# Reviewing a minibinder for a Myroides IPExxxVDY family protein

The starting design is a helical minibinder of 79 residues that lies against an IPExxxVDY family protein from Myroides. Every structure and binding effect described here is computed, and none is measured.

Target sequence: MEILYVIIVLHAENKQAFTIELKTLFPFATIEYVAYEENSLLLLSINIDEICWTDFDFSVFFLEDKIASFSRNHPYLKIGVINKIGQVDMCFYDSYILKNKQIVFEYAELYKGYIPLLKELLGQNDDRPLAVFDAIFTQG

Starting design: MSRIERALRRAEDVIEFAEAMGIDSAEQVKLGREAIEAIKSGKVSREEIQDFLAYMRDELGFPPSTLNALFSLHLAVIN

In silico complex, binder last:
């Protein structure tokens, strides 16, 4: 199983506009909102296993190129990107944060490898309260 | 880190992960690593990689994640 996640922390009231733009860029993606304390997070999910790799326009390379284009269009946003590969209890997480097309953070690890990315993206130094994300990233 | 370096690390990690999980045989792991070296050379054409990945999928039963990582590496090398 391979899933690409895109995570944006919404500090402004433009979530509908970002949702429309992201649905245009990724019409096959699932978009949801995750409430986290005072913030709302926009979570985009792309199931790579359902995207036929024989149509090379849907490769992770091209998907990441679209994400970089979105980052350029919104240069003040930090955009979390997580590539999850594996099965329920044994997943590899390859993650980074983009700002204005530049990688400003990256981390790759087995098991809960998404946690350092979430801490960096949310500005938190401890593991409280990330449990809502465990349900999201450990499914499958 | 450059896009090539990132794509290379991902392809190596996916193959190592497939070995660790028992998804790939020793022969599949060896072939996957040989494919990485061939793709890194920059001498593999789009048609050659498409044919090779189709063979890996159809005749050798490689998982989609390995094929995606190898193709992403090819795209990173040629762009």
């Amino acid at each position: 199983m391979e899933i690409l996640y895109v995570i944006i922390v919404l500090h402004a009231e433009n979530k509908q506009a970002f949702t429309i733009e992201l649905k245009t860029l990724f019409p096959f993606a699932t978009i949801e909102y995750v409430a986290y304390e005072e913030n709302s997070l926009l979570l985009l999910s792309i199931n790579i296993d359902e995207i036929c790799w024989t149509d090379f326009d849907f490769s992770v390379f091209f998907l990441e190129d679209k994400i970089a284009s979105f980052s350029r269009n919104h240069p003040y946003l930090k955009i979390g990107v997580i590539n999850k590969i594996g099965q329920v209890d044994m997943c590899f997480y390859d993650s980074y944060i983009l700002k204005n097309k530049q990688i400003v953070f990256e981390y790759a690890e087995l098991y809960k490898g998404y946690i350092p990315l979430l801490k960096e993206l949310l500005g938190q130094n401890d593991d409280r309260p990330l449990a809502v994300f465990d349900a999201i990233f450990t499914q499958g | 880190m450059s896009r090539i370096e990132r794509a290379l690390r991902r392809a190596e990690d996916v193959i190592e992960f497939a070995e660790a999980m028992g998804i790939d045989s020793a022969e599949q792991v060896k072939l996957g690593r040989e494919a990485i070296e061939a793709i890194k050379s920059g001498k593999v054409s789009r048609e050659e990689i498409q044919d090779f990945l189709a063979y890996m999928r159809d005749e050798l039963g490689f998982p989609p994640s390995t094929l995606n990582a190898l193709f992403s590496l090819h795209l990173a090398v040629i762009n």

The binder's first helix points Arg3, Arg6, Arg9 and Arg10 at an acidic patch formed by the target's Glu64, Asp65, Asp94 and Glu106. Further along, binder Phe17 and Met21 cover the strand carrying target Met90 and Phe92. The third helix meets target Trp53, and the fourth lies along target Phe56, Ser59, Phe61 and Phe62. Each design is compared with the reference, the best design up to that point.

## 1. Position 65

With tyrosine in place of Ser65, in the fourth helix, the design is predicted to bind far better. The serine only grazes target Glu2 and Ile85, whereas the ring rests against both and reaches Gly86. It probably covers surface that serine is too small to bury. This design becomes the reference.

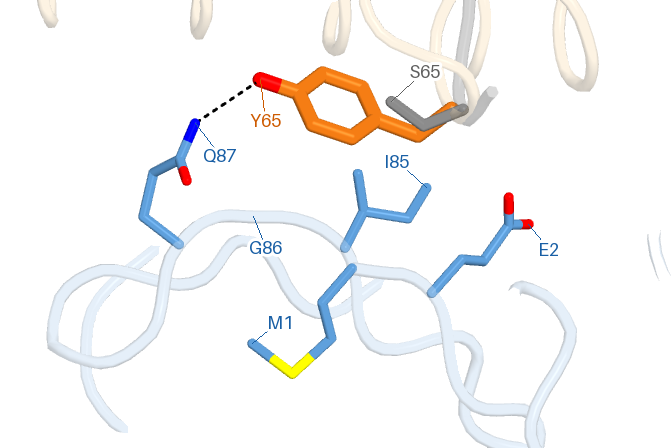
Tyrosine (orange) in place of Ser65 (gray), with target Glu2, Ile85 and Gly86 among the residues in blue. These views use one predicted model apiece and draw its polar contacts as dashes; the text counts only contacts that most of the models share.

## 2. Positions 50, 71 and 72

Leucine in place of Gln50, tyrosine in place of Phe71 and glutamate in place of Ser72 rank far lower together. Leu50 cannot keep glutamine's hydrogen bond to the backbone of target Phe56, and Tyr71 leaves target Phe56 and Ser59 for Phe58. Glu72 gives up a hydrogen bond to target Ser59 and brings negative charge near target Glu64. Any of these could contribute.

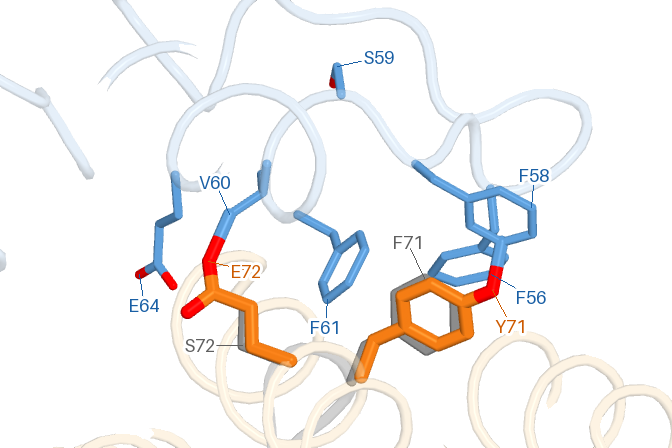
Glutamate in place of Ser72 and tyrosine in place of Phe71, with target Phe56, Phe58, Ser59 and Glu64.

## 3. Positions 10, 53 and 72

This design has leucine in place of Arg10, tyrosine in place of Leu53 and alanine in place of Ser72, and it is expected to be a weaker binder. Leu10 loses the salt bridge to target Glu64 and hardly reaches its neighbors. Ala72 drops the hydrogen bond to target Ser59, while Tyr53 trades target Phe56 for Trp53. The lost polar contacts are plausible causes, though neither is tested alone.

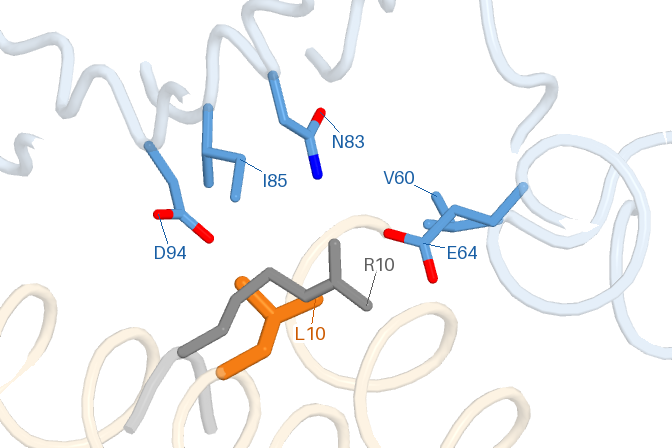
Leucine in place of Arg10, near target Glu64, Asn83, Ile85 and Asp94.

## 4. Position 76

Valine in place of Ala76 is inferior by the score. Both side chains touch target Phe61, but with valine, binder Arg3 loses its hydrogen bond to that residue's backbone. The branched side chain may crowd a close fit between the fourth helix and the target, so alanine stays.

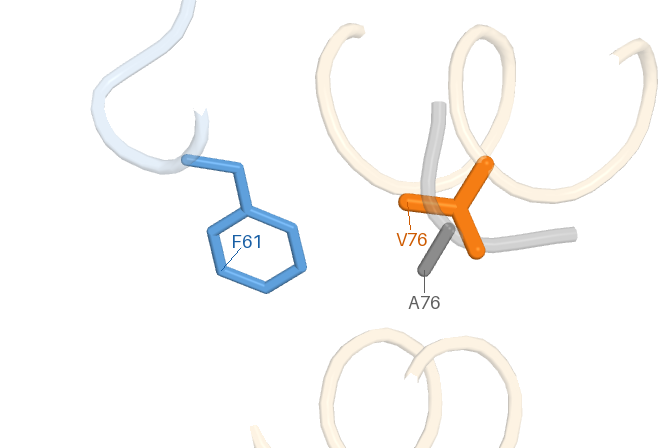
Valine in place of Ala76, beside target Phe61.

## 5. Positions 9, 10 and 53

Given histidine in place of Arg9, asparagine in place of Arg10 and proline in place of Leu53, the design is predicted to bind far worse. No reliable complex emerges, so the new contacts cannot be read. The changes remove arginines that paired with target Glu106 and Glu64, and they put a helix-disrupting residue where leucine met target Phe56.

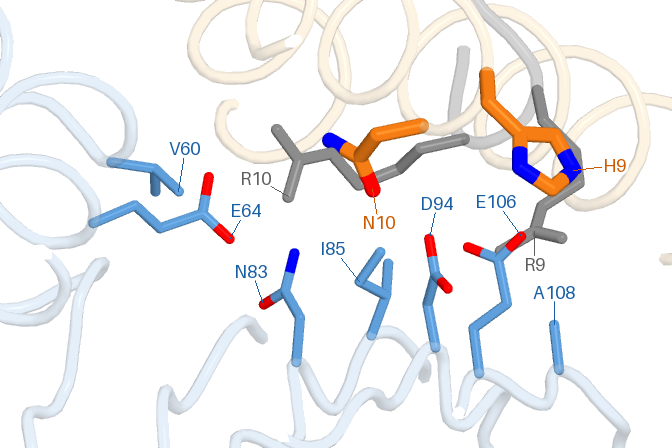
Asparagine in place of Arg10 and histidine in place of Arg9, with target Glu64, Asp94 and Glu106.

## 6. Position 65

Phenylalanine in place of Tyr65 ranks about level with the reference. The ring still lies on target Ile85, although contact with Glu2 and Gly86 fades. This suggests that the ring supplies most of the benefit and the hydroxyl little. Tyrosine is retained.

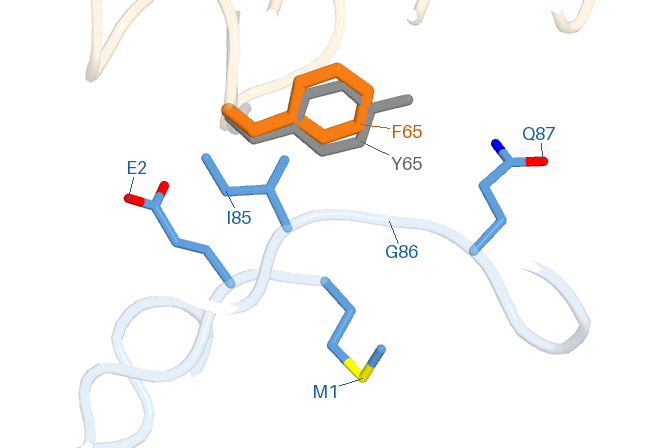
Phenylalanine in place of Tyr65, with target Glu2, Ile85 and Gly86.

## 7. Position 46

Lysine in place of Arg46, in the third helix, leaves predicted binding essentially unchanged. The arginine only brushes target Phe56, and the lysine makes no lasting contact. The position appears peripheral, and the reference keeps its arginine.

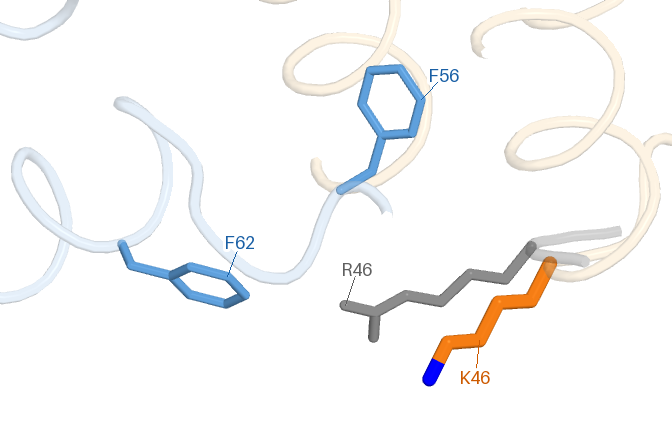
Lysine in place of Arg46, near target Phe56 and Phe62.

## 8. Positions 1, 53 and 75

Combining phenylalanine in place of Met1, proline in place of Leu53 and glutamate in place of Leu75 gives a design that ranks lower. Phe1 shifts from target Glu106 to Ile103. Pro53 leaves target Phe56, and binder Gln50 and Arg57 lose their hydrogen bonds to the target's backbone, as might follow from a distorted third helix. Glu75 still meets target Phe61 and Phe62, but their greasy rings are poor partners for a carboxylate.

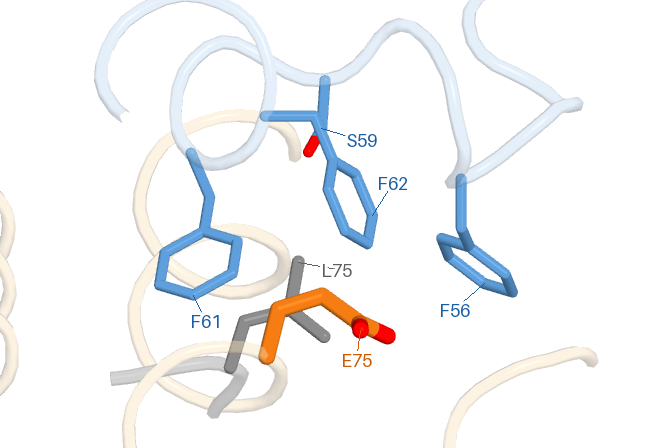
Glutamate in place of Leu75, beside target Phe61 and Phe62.

## 9. Positions 17, 65 and 76

With isoleucine in place of Phe17, isoleucine in place of Tyr65 and valine in place of Ala76, a much weaker binder is expected. Ile17 keeps target Phe92 and gains Ile85 but loses Gly86, Met90 and Leu110. Ile65 also falls short of target Gly86. Val76 again coincides with the loss of binder Arg3's backbone hydrogen bond. Valine already hurts alone, and removing both rings probably adds to the cost.

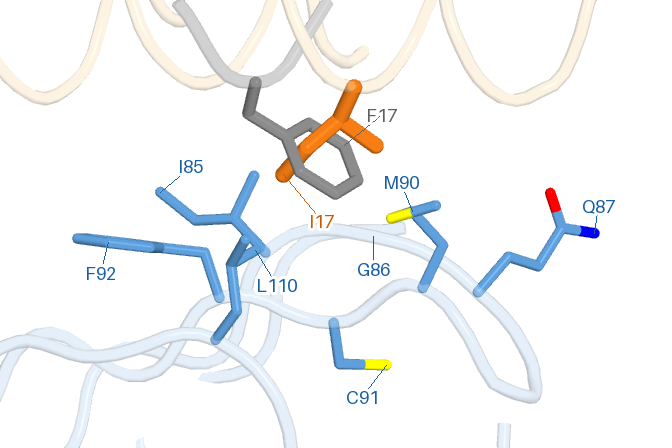
Isoleucine in place of Phe17, with target Ile85, Met90, Phe92 and Leu110.

## 10. Position 71

The design with arginine in place of Phe71 is comparable by the score. Arginine maintains contact with target Phe56 and Ser59, reaches Trp53 and hydrogen-bonds to its backbone. Binder Gln50 and Arg57 meanwhile lose their backbone hydrogen bonds, which may offset the gain. The change is not kept, but the site evidently accepts a long cationic side chain.

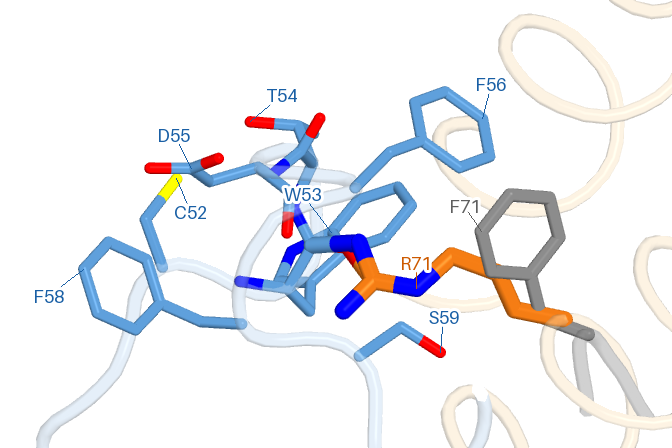
Arginine in place of Phe71, with target Trp53, Phe56 and Ser59.

## 11. Positions 21, 71 and 72

Asparagine in place of Met21, lysine in place of Phe71 and aspartate in place of Ser72 are together predicted to bind better. Asn21 stays against target Met90. Lys71 preserves contact with target Phe56 and Ser59 and hydrogen-bonds to the backbone of Cys52, Asp55 and Phe58, a loop whose carbonyls suit an ammonium group. Asp72 exchanges a hydrogen bond to target Ser59 for one to the backbone of Phe61. These bonds may explain the gain, though no change can be credited separately. All three enter the reference.

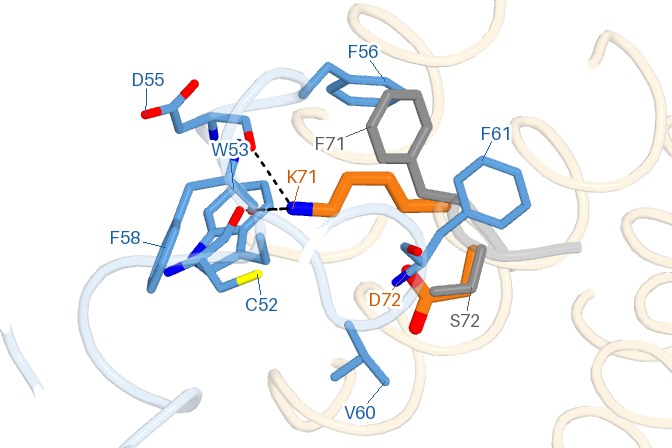
Lysine in place of Phe71 and aspartate in place of Ser72, with target Cys52, Asp55, Phe58 and Phe61.

## 12. Positions 12, 13 and 18

A design with arginine in place of Glu12, asparagine in place of Asp13 and asparagine in place of Ala18 is superior by the score. Asn13 remains on target Phe92, adds Leu110 and hydrogen-bonds to the backbone of Ala108, as an amide donor can and a carboxylate cannot. Positions 12 and 18 make no stable contact before or after. The set also makes the first helix more positive, which may suit the acidic target. All three changes are carried forward.

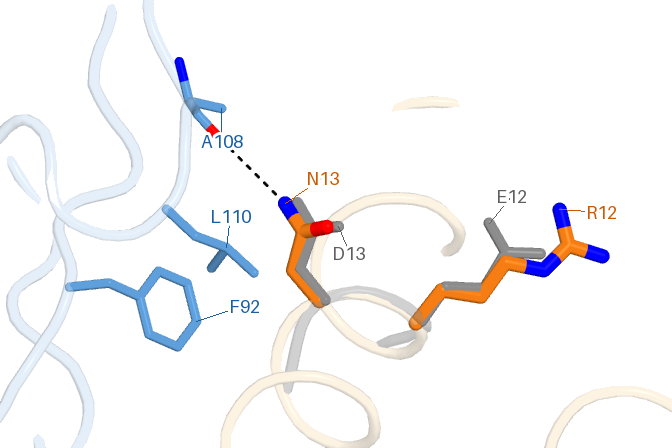
Asparagine in place of Asp13 and arginine in place of Glu12, with target Phe92, Ala108 and Leu110.

## 13. Positions 46, 71 and 72

Glutamate in place of Arg46, phenylalanine in place of Lys71 and asparagine in place of Asp72 produce no clear change in rank. Glu46 forfeits a salt bridge that arginine now makes with target Asp57. Phe71 loses lysine's backbone hydrogen bonds but still contacts target Trp53 and Phe56. Asn72 retains hydrogen bonds to the backbone of target Val60 and Phe61 while removing a negative charge near Glu2, which might offset the losses. The reference stands.

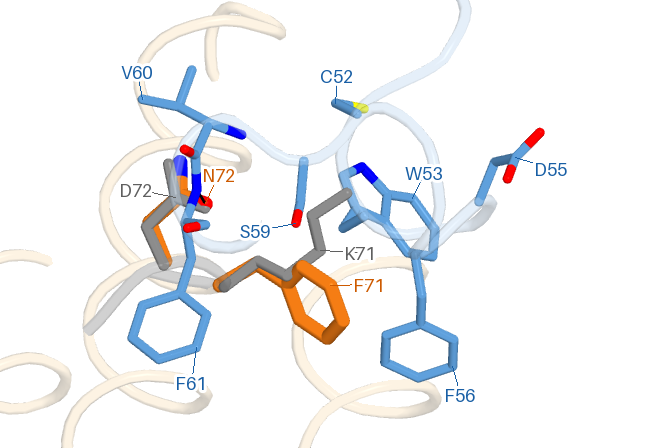
Phenylalanine in place of Lys71 and asparagine in place of Asp72, with target Trp53, Phe56, Val60 and Phe61.

## 14. Position 67

With alanine in place of Leu67, predicted binding is about the same. The leucine's contact with target Trp53 disappears and seems dispensable, perhaps because other binder residues also cover that ring. Leucine remains in the reference.

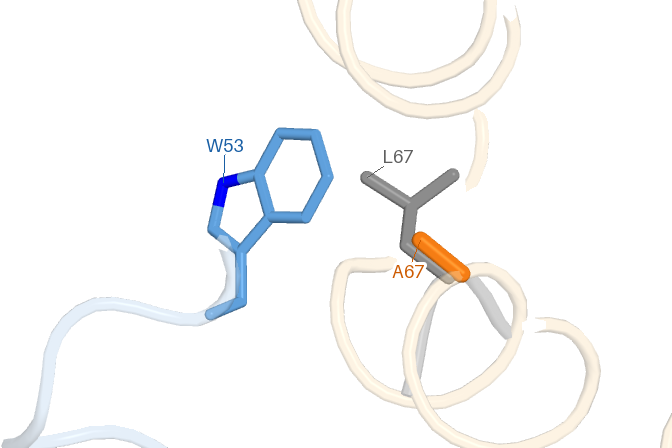
Alanine in place of Leu67, near target Trp53.

## 15. Positions 3, 50 and 68

This design carries tryptophan in place of Arg3, glutamate in place of Gln50 and leucine in place of Asn68, and it is predicted to bind worse. Trp3 turns toward target Tyr96, Leu98 and Ile103, abandoning Phe61 and the salt bridges to Glu64 and Asp65. Glu50 still touches target Phe56. Leu68 swaps a hydrogen bond to target Glu2 for contact with Ile48, Cys52 and Trp53. The added nonpolar contact apparently fails to repay the polar losses.

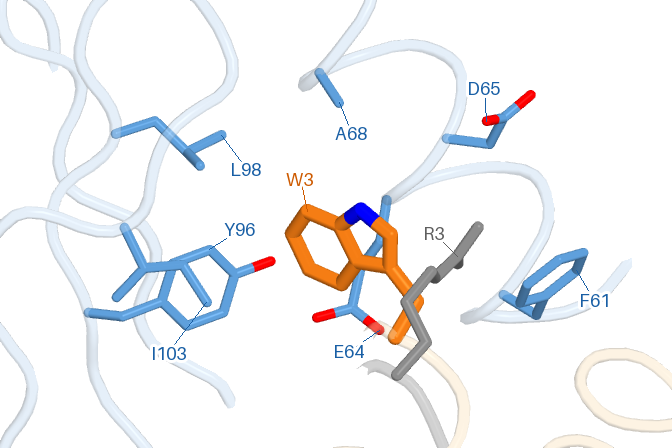
Tryptophan in place of Arg3, with target Phe61, Glu64, Asp65, Tyr96 and Ile103.

## 16. Position 17

Leucine in place of Phe17 is roughly equal by the score. It touches target Phe92 and Leu110, whereas phenylalanine spans Gly86, Met90, Cys91, Phe92 and Tyr111. Binder Asn13 also loses its backbone hydrogen bond. The contacts do not explain why so little changes, and phenylalanine is kept.

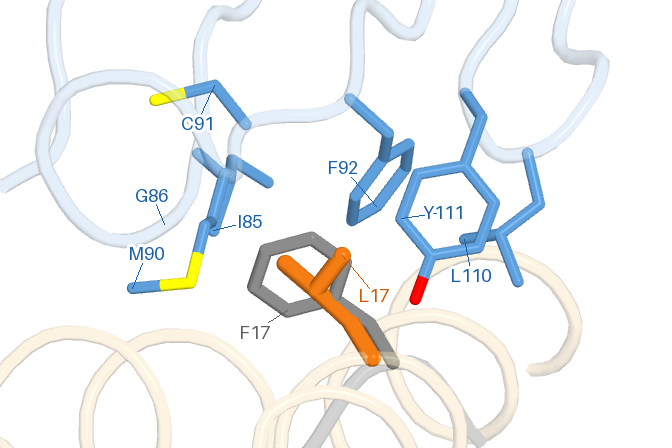
Leucine in place of Phe17, with target Met90, Phe92, Leu110 and Tyr111.

## 17. Positions 21, 67 and 76

Methionine in place of Asn21, methionine in place of Leu67 and tryptophan in place of Ala76 yield a design that ranks far lower. Met21 keeps target Met90 but lacks asparagine's hydrogen bond to Tyr111, and Met67 still meets target Trp53. Trp76 contacts target Phe61, while binder Arg3 loses its hold on both Phe61 and Asp65. The resemblance to the Val76 designs points to crowding, although the tryptophan is not tested alone.

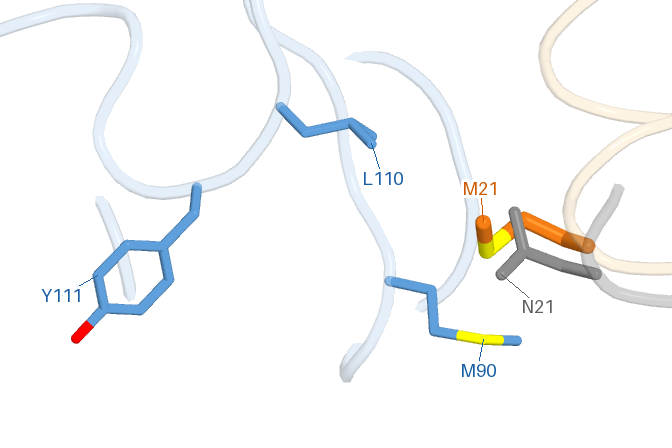
Methionine in place of Asn21, with target Met90, Leu110 and Tyr111.

## The best design and what the target wants

Design 12 is the best overall. It has a confidently modelled interface and is predicted to bind far better than the start, from which it differs by Arg12, Asn13, Asn18, Asn21, Tyr65, Lys71 and Asp72.

Final design: MSRIERALRRARNVIEFNEANGIDSAEQVKLGREAIEAIKSGKVSREEIQDFLAYMRDELGFPPYTLNALKDLHLAVIN

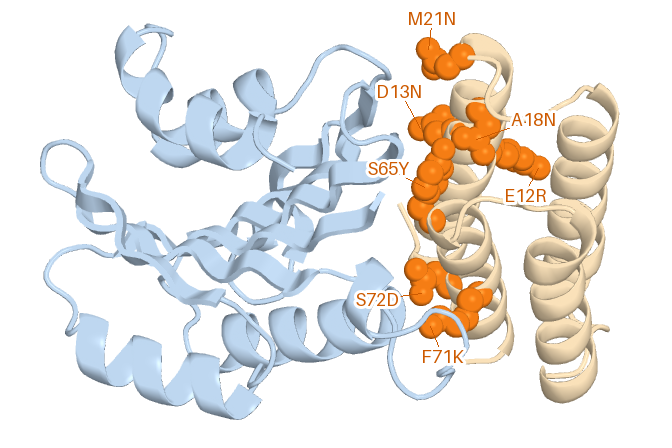
The whole final complex, with the target in pale blue, the binder in pale orange and the side chains that differ from the start as orange spheres.

The predictions favor an aromatic ring at binder position 65, over target Ile85, the only change that gives a large gain on its own. They also favor keeping binder Arg3, Arg6, Arg9 and Arg10 facing the acidic patch, although the evidence comes from contacts and combined changes. Over target Phe92, binder position 17 accepts phenylalanine or leucine, and the flanking asparagines at 13 and 21 supply hydrogen bonds.

Along the target's stretch from Cys52 to Phe62, the favored designs pair nonpolar contact with hydrogen bonds to the backbone. Binder position 71 accepts lysine, arginine or phenylalanine, position 72 suits a short aspartate or asparagine, and leucines at 53 and 75 meet the target's aromatic rings. Positions 46 and 67 appear tolerant.

The clearest thing to avoid is a side chain larger than alanine at binder position 76, beside target Phe61. Proline at 53, glutamate at 72 or 75, and replacement of the arginines facing the acidic patch also warrant caution, since they appear only in combinations predicted to bind worse.